Interviewer: The target is a FlgN family protein from Spirochaeta thermophila: MVVLAHIMERTLEQMVRVVDEMLDLQESLRNALFEREWVEVEEKVTALLEKSQALQMLEEDRTRVYAELLAELELPPDTPLRTALRYIDPPEAQGIEDVAGRLRERLFRVRGLGEVIARYAEASYAAVYACLRDLFPDRFLGGYGKDGRRSQSESSLLIDTRL

The starting binder is a nanobody: QVQLQESGGGLVQAGGSLRLSCAASGSISGIWYSGWYRQAPGKQRELLASITDYGSTSYADSVKDRFTISRDNAKNTVYLQINSLKPEDTAVYYCNSYILSTRGGIGNYWGQGTQVTVSS

Backbone model:
């Protein structure tokens, strides 16, 4: 049995678990933003950053394990995974291919949901900002154009929104 | 930091048995693979038995009828039961494991070895 094939599959499975946790945190973050629970928003962003760091460490491990696997198979270091799988016993190769596919699907979802969350946060913040401008027009604009910059006093009022 | 420690070696008469232990200590989230190796003087290190966290085992043909690998996840320990020992089994026995740490990251670890000596 090629031990590095097992370690490769297990590394990918651990990455899937971390990404699933990130998806759960993203849903919680989206809900916290909708409810304007700013302390919870900060907690979820912090947790997501920690998961992102864990995922990066696992990606570095995956790369190292894959390089060692290619060397053991006597394949070039730039060999694509699909090609390398042809040199691994079919049950092990299928296991790696399946989990790699699951990881790709989940990473796509993390990116998509992250973009949705970012757009929602920008819109919500912009709406709050616009509302404040309407209530305090002279203080807010100070005679400058609407280029997205806030006055110093308005910046202090809104800086506590950390997302 | 993760460490592996072998134990259970010693001097035994031909036909006897020993149980080798490989205890992992430190910041361990899981042991994904363990292998037992041996190296006699002047010879190459030889894989004897392996076990995965899925429970799959593998044995070298030279020992498959006499050696049994097992693991205890609660103790982070892998065992090698070595029966019907022959003088040819005299070697230093090494444990190797791939271990996921609690901080994340997978590492490949080796113990320092335990001597098994089989007298005629």
């Amino acid at each position: 049995m090629v031990v590095l094939a097992h370690i490769m599959e297990r590394t990918l499975e651990q990455m899937v678990r971390v990404v699933d946790e990130m998806l759960d945190l993203q849903e919680s973050l989206r809900n916290a933003l909708f409810e304007r629970e700013w302390v919870e928003v900060e907690e979820k962003v912090t947790a997501l950053l920690e998961k992102s760091q864990a995922l990066q460490m696992l990606e570095e491990d995956r790369t190292r394990v894959y390089a060692e696997l290619l060397a053991e198979l006597e394949l070039p270091p730039d060999t694509p995974l699909r090609t390398a799988l042809r040199y691994i016993d079919p049950p092990e190769a299928q296991g790696i291919e399946d989990v790699a596919g699951r990881l790709r699907e989940r990473l796509f979802r993390v990116r998509g949901l992250g973009e949705v969350i970012a757009r929602y946060a920008e819109a919500s913040y912009a709406a709050v900002y616009a509302c404040l401008r309407d209530l305090f027009p002279d203080r807010f604009l100070g005679g400058y154009g609407k280029d997205g910059r806030r006055s110093q006093s308005e910046s202090s009022l809104l800086i506590d929104t950390r997302l | 930091q993760v460490q592996l420690q072998e134990s259970g070696g010693g001097l035994v008469q031909a036909g006897g048995s020993l149980r080798l232990s490989c205890a992992a200590s430190g910041s361990i989230s899981g042991i994904w693979y363990s292998g037992w190796y041996r190296q006699a003087p002047g010879k190459q290190r030889e894989l004897l038995a392996s076990i995965t966290d899925y429970g799959s085992t593998s044995y070298a043909d030279s020992v498959k009828d006499r050696f049994t690998i097992s693991r205890d996840n609660a103790k982070n320990t892998v065992y090698l039961q070595i029966n019907s020992l022959k003088p040819e089994d005299t070697a230093v026995y090494y444990c190797n494991s791939y271990i996921l740490s609690t901080r994340g990251g997978i590492g490949n670890y080796w113990g320092q070895g335990t001597q098994v000596t089989v007298s005629s």

Where do they meet?

Designer: On the target's helices. Every structure and binding outcome here is a computed prediction, not a measurement. Numbering runs sequentially along each chain, without an antibody scheme. The binder's CDR1 and CDR2 loops cover the target from V3 to Q14, while CDR3 touches that stretch and reaches across to target D61 and R64.

Interviewer: What happens to binding if we go with D53N and Y54R in the binder's CDR2?

Designer: D53 hydrogen-bonds to target H6 and forms a salt bridge with R10, while Y54 rests against both and hydrogen-bonds to E13. Predicted binding gets far weaker. The nanobody shifts to another pose, with both new residues engaging target E42. Losing the original polar anchors may explain it, but neither change is tested alone.

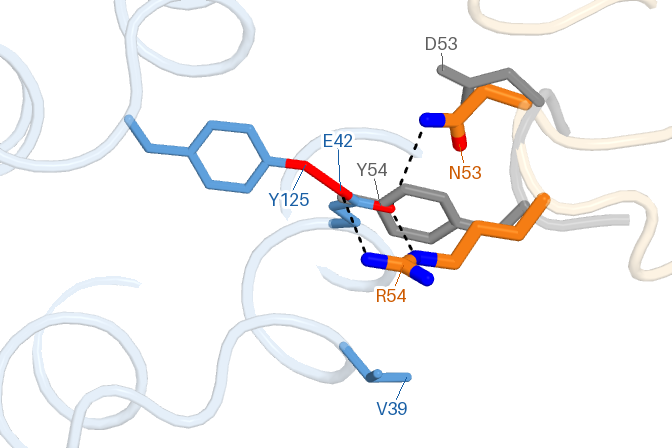
D53N and Y54R near target V39, E42 and Y125, with the old binder laid onto the new pose, old side chains gray, new ones orange and target residues blue. In every panel, a dashed line is a polar contact in that particular model; the text goes by what most predictions agree on, which may be fewer bonds.

Interviewer: In what direction, if any, would G105S move binding?

Designer: This CDR3 glycine only grazes target M57, L58 and D61. The prediction moves upward, so G105S joins the running best. Serine's hydroxyl hydrogen-bonds to D61, probably giving the loop an extra hold.

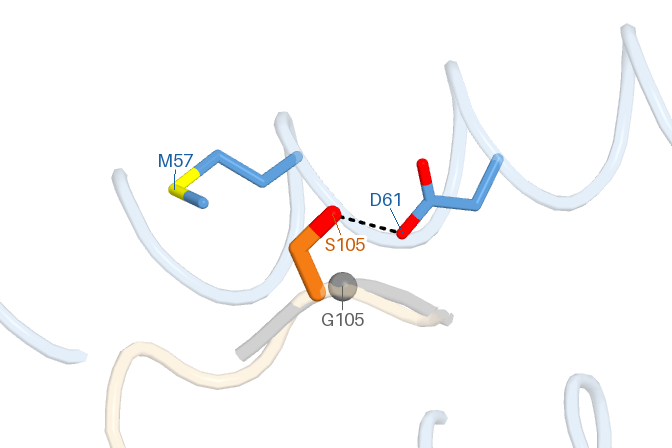
G105S beside target M57 and D61.

Interviewer: Explain what Y54D does to binding.

Designer: The tyrosine touches target H6, R10 and E13. Replacing it leaves predicted binding about unchanged, and Y54 stays. Aspartate forms a salt bridge with R10, which may offset losing the tyrosine's contacts and the bond from binder S105 to target D61.

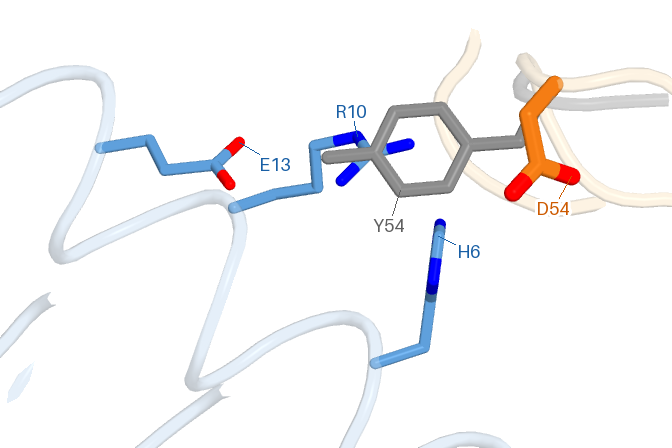
Y54D with target H6, R10 and E13.

Interviewer: Does binding rise after Y54F?

Designer: Tyrosine's ring lies against target H6 and R10, and its hydroxyl can bond to E13. No, predicted binding falls sharply. Phenylalanine keeps the ring contacts but loses the E13 bond, and binder D53 packs less against R10. Since aspartate is tolerated, position 54 seems to need a polar interaction more than a ring.

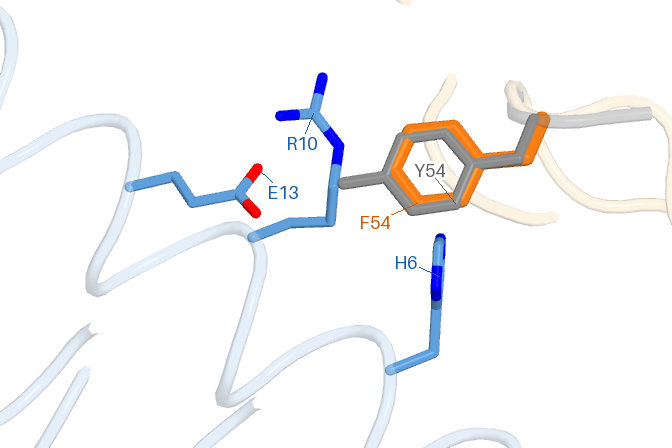
Y54F with target H6, R10 and E13.

Interviewer: Could W32T with G104H cost the binder some grip?

Designer: W32 in CDR1 spreads over target I7, R10, T11 and Q14, while G104 in CDR3 skims L58 and D61. Yes, the modelled grip loosens greatly. Threonine keeps only the backbone hydrogen bond to target H6. Histidine bonds to Q14 and meets V18, A54 and L58, though several other CDR3 contacts disappear. Losing tryptophan's broad surface is a plausible cause, but the changes come together.

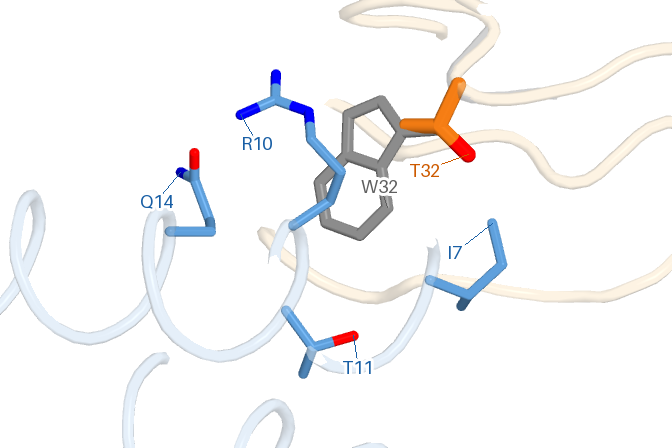
W32T against target I7, R10, T11 and Q14.

Interviewer: Would Y98R make the binder better?

Designer: In the running best, this CDR3 tyrosine covers target V3 and I7. Probably not; the prediction looks worse. Arginine keeps I7 and pairs with target E68, but lets go of V3, and binder S105 loses its D61 bond. A salt bridge apparently cannot replace a ring on this nonpolar patch.

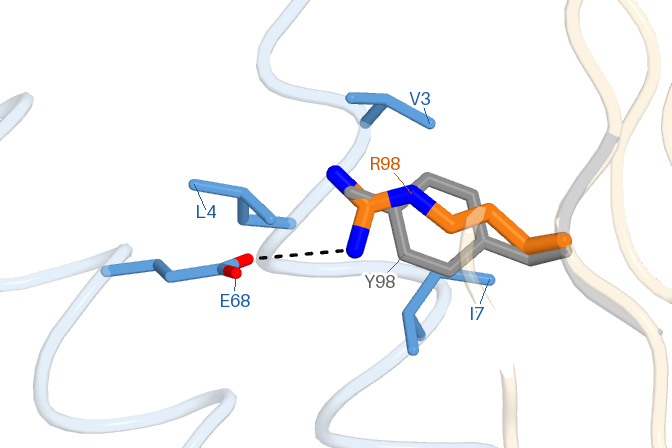
Y98R among target V3, L4, I7 and E68.

Interviewer: What happens if we go with Y54R and G104Y?

Designer: Y54 still contacts target H6, R10 and E13, and G104 hardly reaches L58 and D61. Predicted binding improves, and both changes carry forward. Arginine rests on H6 and forms salt bridges with E9 and E13, despite the positive R10 nearby. The new tyrosine packs against target A54 and L58. Either gain could outweigh binder S105 losing its D61 bond.

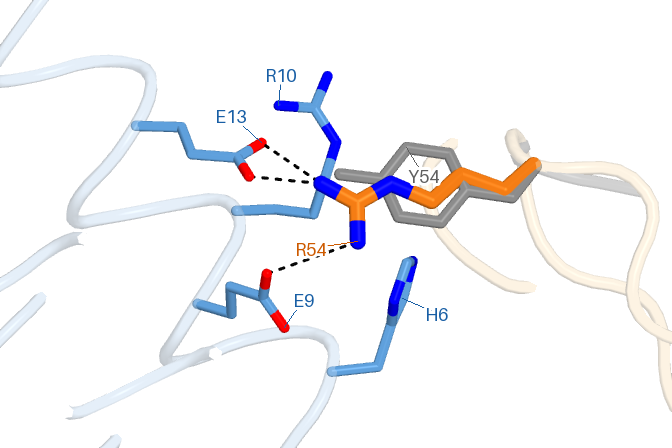
Y54R with target H6, E9, R10 and E13.

Interviewer: Which way, if any, would D53Y with R54Q move binding?

Designer: D53 holds target H6 and R10, and R54 pairs with E9 and E13. Steeply downward, in the prediction. No reliable pose emerges, so I can't describe new contacts. Removing both charges probably strips CDR2 of its salt bridges.

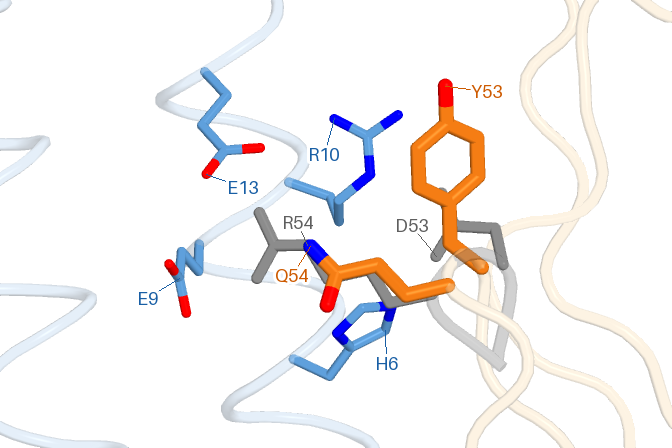
D53Y and R54Q laid onto the earlier design's pose, near target H6, E9, R10 and E13.

Interviewer: What does S105N do to binding?

Designer: S105 now only brushes target D61. Computed binding is essentially unchanged, so serine stays. Asparagine makes glancing contact with M57 and D61, and binder I106 picks up target T11, apparently too little to matter.

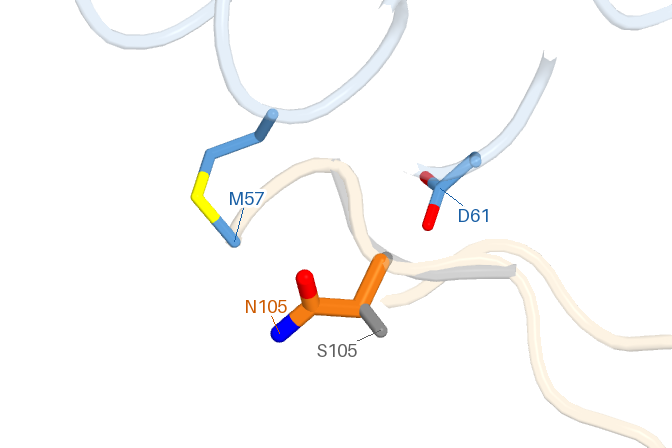
S105N beside target M57 and D61.

Interviewer: Does binding rise after Y104R?

Designer: Y104 sits against target A54 and L58. No, it is predicted to fall. Arginine trades those contacts for target V18 and a salt bridge with E21, but comes close to the positive K51. Repulsion and lost nonpolar packing may both contribute.

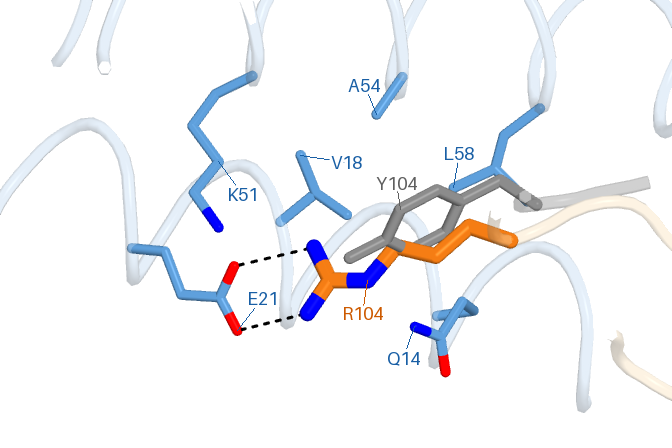
Y104R among target V18, E21, K51, A54 and L58.

Interviewer: Could D53H cost some grip?

Designer: D53 has its hydrogen bond to target H6 and its salt bridge to R10. Yes, the predicted grip loosens greatly. The nanobody adopts a different pose, with histidine bonding to target E42. As a lone change, this suggests that the small, negative aspartate helps set the whole binding orientation.

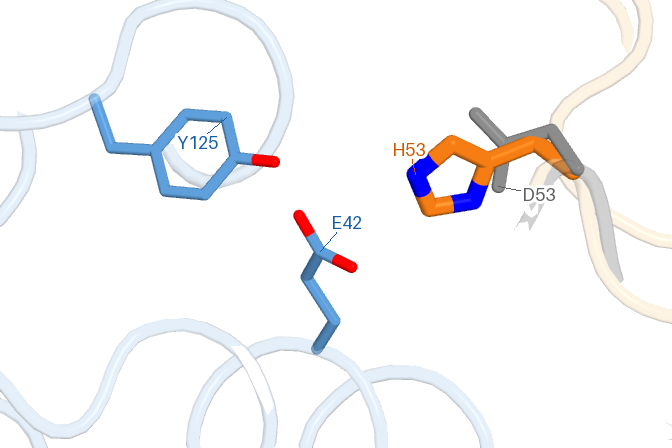
D53H near target E42 and Y125, with the old binder laid onto the new pose.

Interviewer: Would Y98G with L100Y make the binder better?

Designer: Y98 now covers target V3, L4 and I7, while L100, also in CDR3, leans on Q14. Probably not; the prediction looks far worse, with no dependable pose. Glycine would leave the nonpolar patch uncovered and tyrosine might crowd Q14, but this round cannot separate those effects.

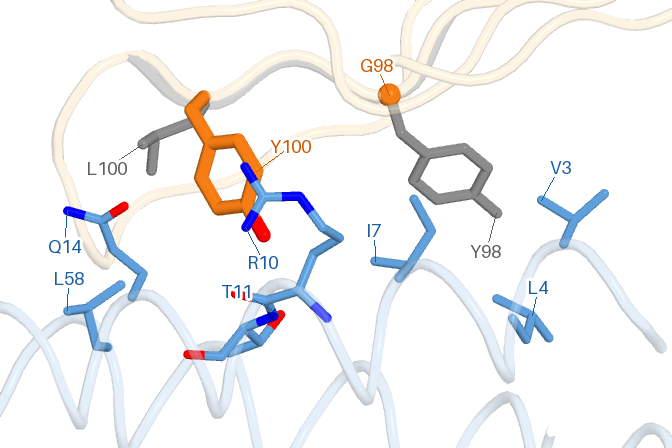
Y98G and L100Y laid onto the earlier design's pose, near target V3, L4, I7 and Q14.

Interviewer: What happens with W32Y and Y33A in CDR1?

Designer: W32 spans target I7, R10, T11 and Q14, and Y33 touches V3. Modelled binding gets much weaker. Y32 retains I7, R10 and the backbone bond to H6 but misses T11 and Q14, while alanine scarcely reaches V3 and I7. CDR3 gains contacts with target T11, K51 and E68, which apparently cannot make up for the smaller CDR1 side chains.

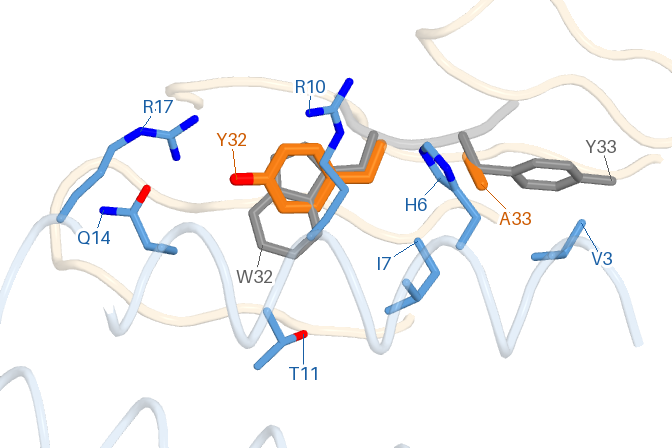
W32Y and Y33A with target V3, H6, I7, R10, T11 and Q14.

Interviewer: In what direction, if any, would S105R move binding?

Designer: Serine is still just skimming target D61. Predicted binding moves upward, and S105R enters the running best. Arginine lies along target M57 and forms a salt bridge with D61, while binder I106 gains T11. Asparagine also brings that T11 contact without benefit, so arginine's reach and charge are the likelier explanation.

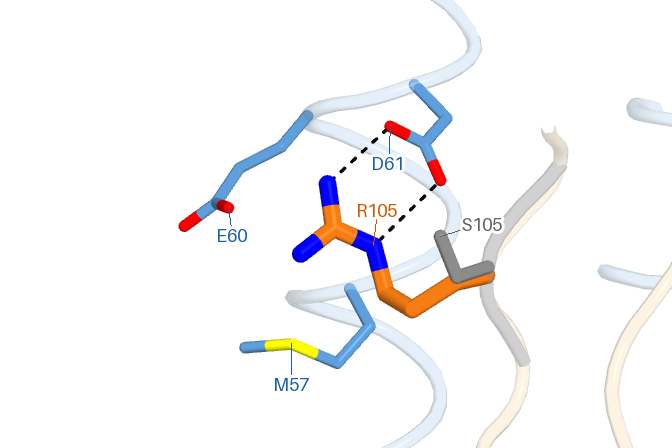
S105R with target M57, E60 and D61.

Interviewer: Explain what R54D with Y104I does.

Designer: R54 touches target H6 and pairs with E9 and E13, and Y104 now covers target V18, A54 and L58. Together the changes impair predicted binding. Aspartate pairs with R10 instead, isoleucine meets Q14 and L58, and binder W32 loses its backbone bond to H6, among other shifts. Fewer salt bridges or the missing ring could be responsible.

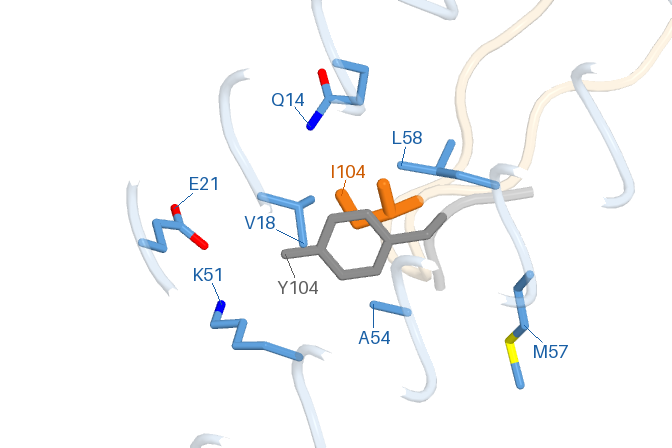
Y104I among target Q14, V18, A54 and L58.

Interviewer: Does binding rise after I106S?

Designer: I106 in CDR3 packs against target T11 and D61, and its backbone hydrogen-bonds to D61 and R64. No, computed binding drops steeply, and the pose becomes uncertain. Serine has the same backbone groups, so I infer that the nonpolar side chain helps hold them in place.

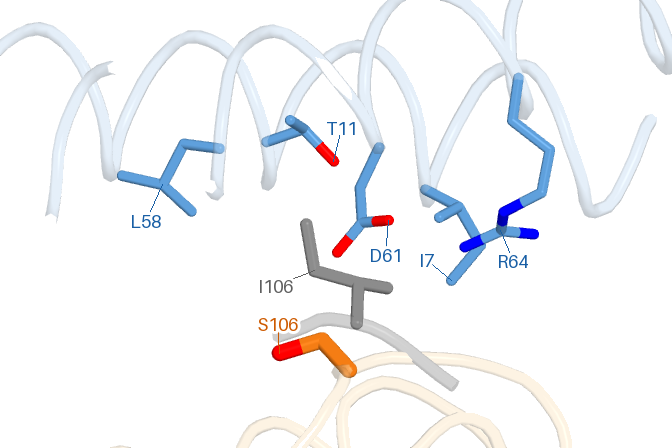
I106S laid onto the earlier design's pose, near target I7, T11, L58, D61 and R64.

Interviewer: Could Y104F cost some grip?

Designer: The tyrosine lies over target V18, A54 and L58. No, the expected grip stays about as before, and Y104 is kept. Phenylalanine makes the same contacts, suggesting that the ring does the work here and the hydroxyl is dispensable.

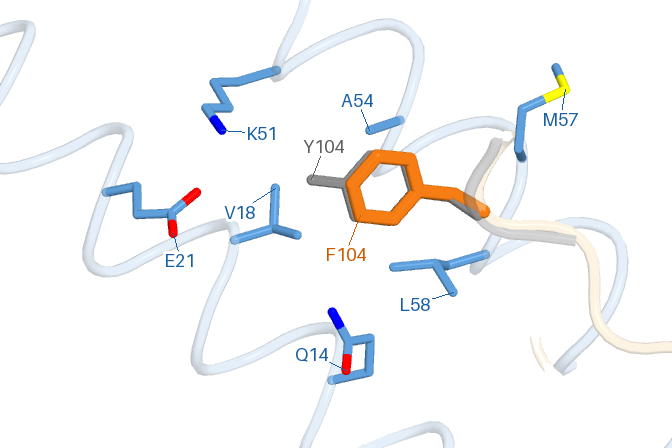
Y104F among target V18, A54 and L58.

Interviewer: Would S56M make the binder better?

Designer: S56 in CDR2 has no consistent contact with the target. Probably not; the prediction looks unchanged, and serine stays. Methionine finds no steady partner either, presumably because this position lies outside the interface.

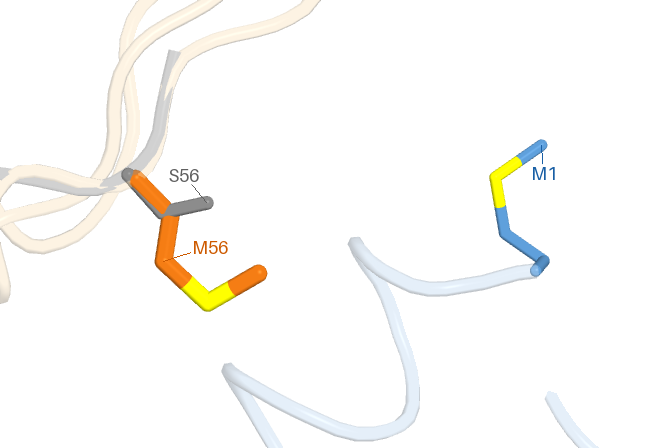
S56M with target M1.

Interviewer: Which design comes out best overall?

Designer: The one carrying Y54R, G104Y and, by way of serine, G105R. It is predicted to bind far better than the start, with a confidently modelled interface: QVQLQESGGGLVQAGGSLRLSCAASGSISGIWYSGWYRQAPGKQRELLASITDRGSTSYADSVKDRFTISRDNAKNTVYLQINSLKPEDTAVYYCNSYILSTRYRIGNYWGQGTQVTVSS

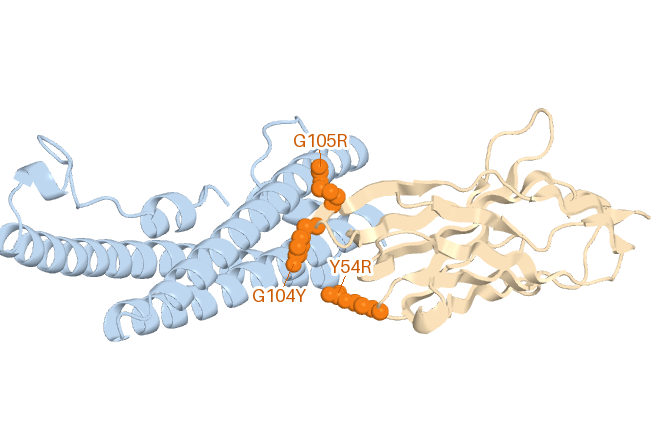
The final complex, with the target pale blue, the binder pale orange and side chains that differ from the start as orange spheres.

Interviewer: So what does this target want from a binder?

Designer: The predictions favor broad aromatic side chains over the helix running from target V3 to Q14, with binder W32, Y33 and Y98 retained, although the CDR1 evidence comes from paired changes. In CDR2, they favor aspartate at 53 for target H6 and R10, and a side chain at 54 that makes polar bonds, such as arginine facing E9 and E13. In CDR3, they favor an aromatic ring at 104 over target V18, A54 and L58, arginine at 105 for M57 and D61, and isoleucine at 106 between T11 and D61.

They argue against replacing binder D53, putting phenylalanine at 54, or swapping the large packing residues for small ones. They also discourage arginine at 98 or 104, where a new salt bridge comes at the price of nonpolar contact.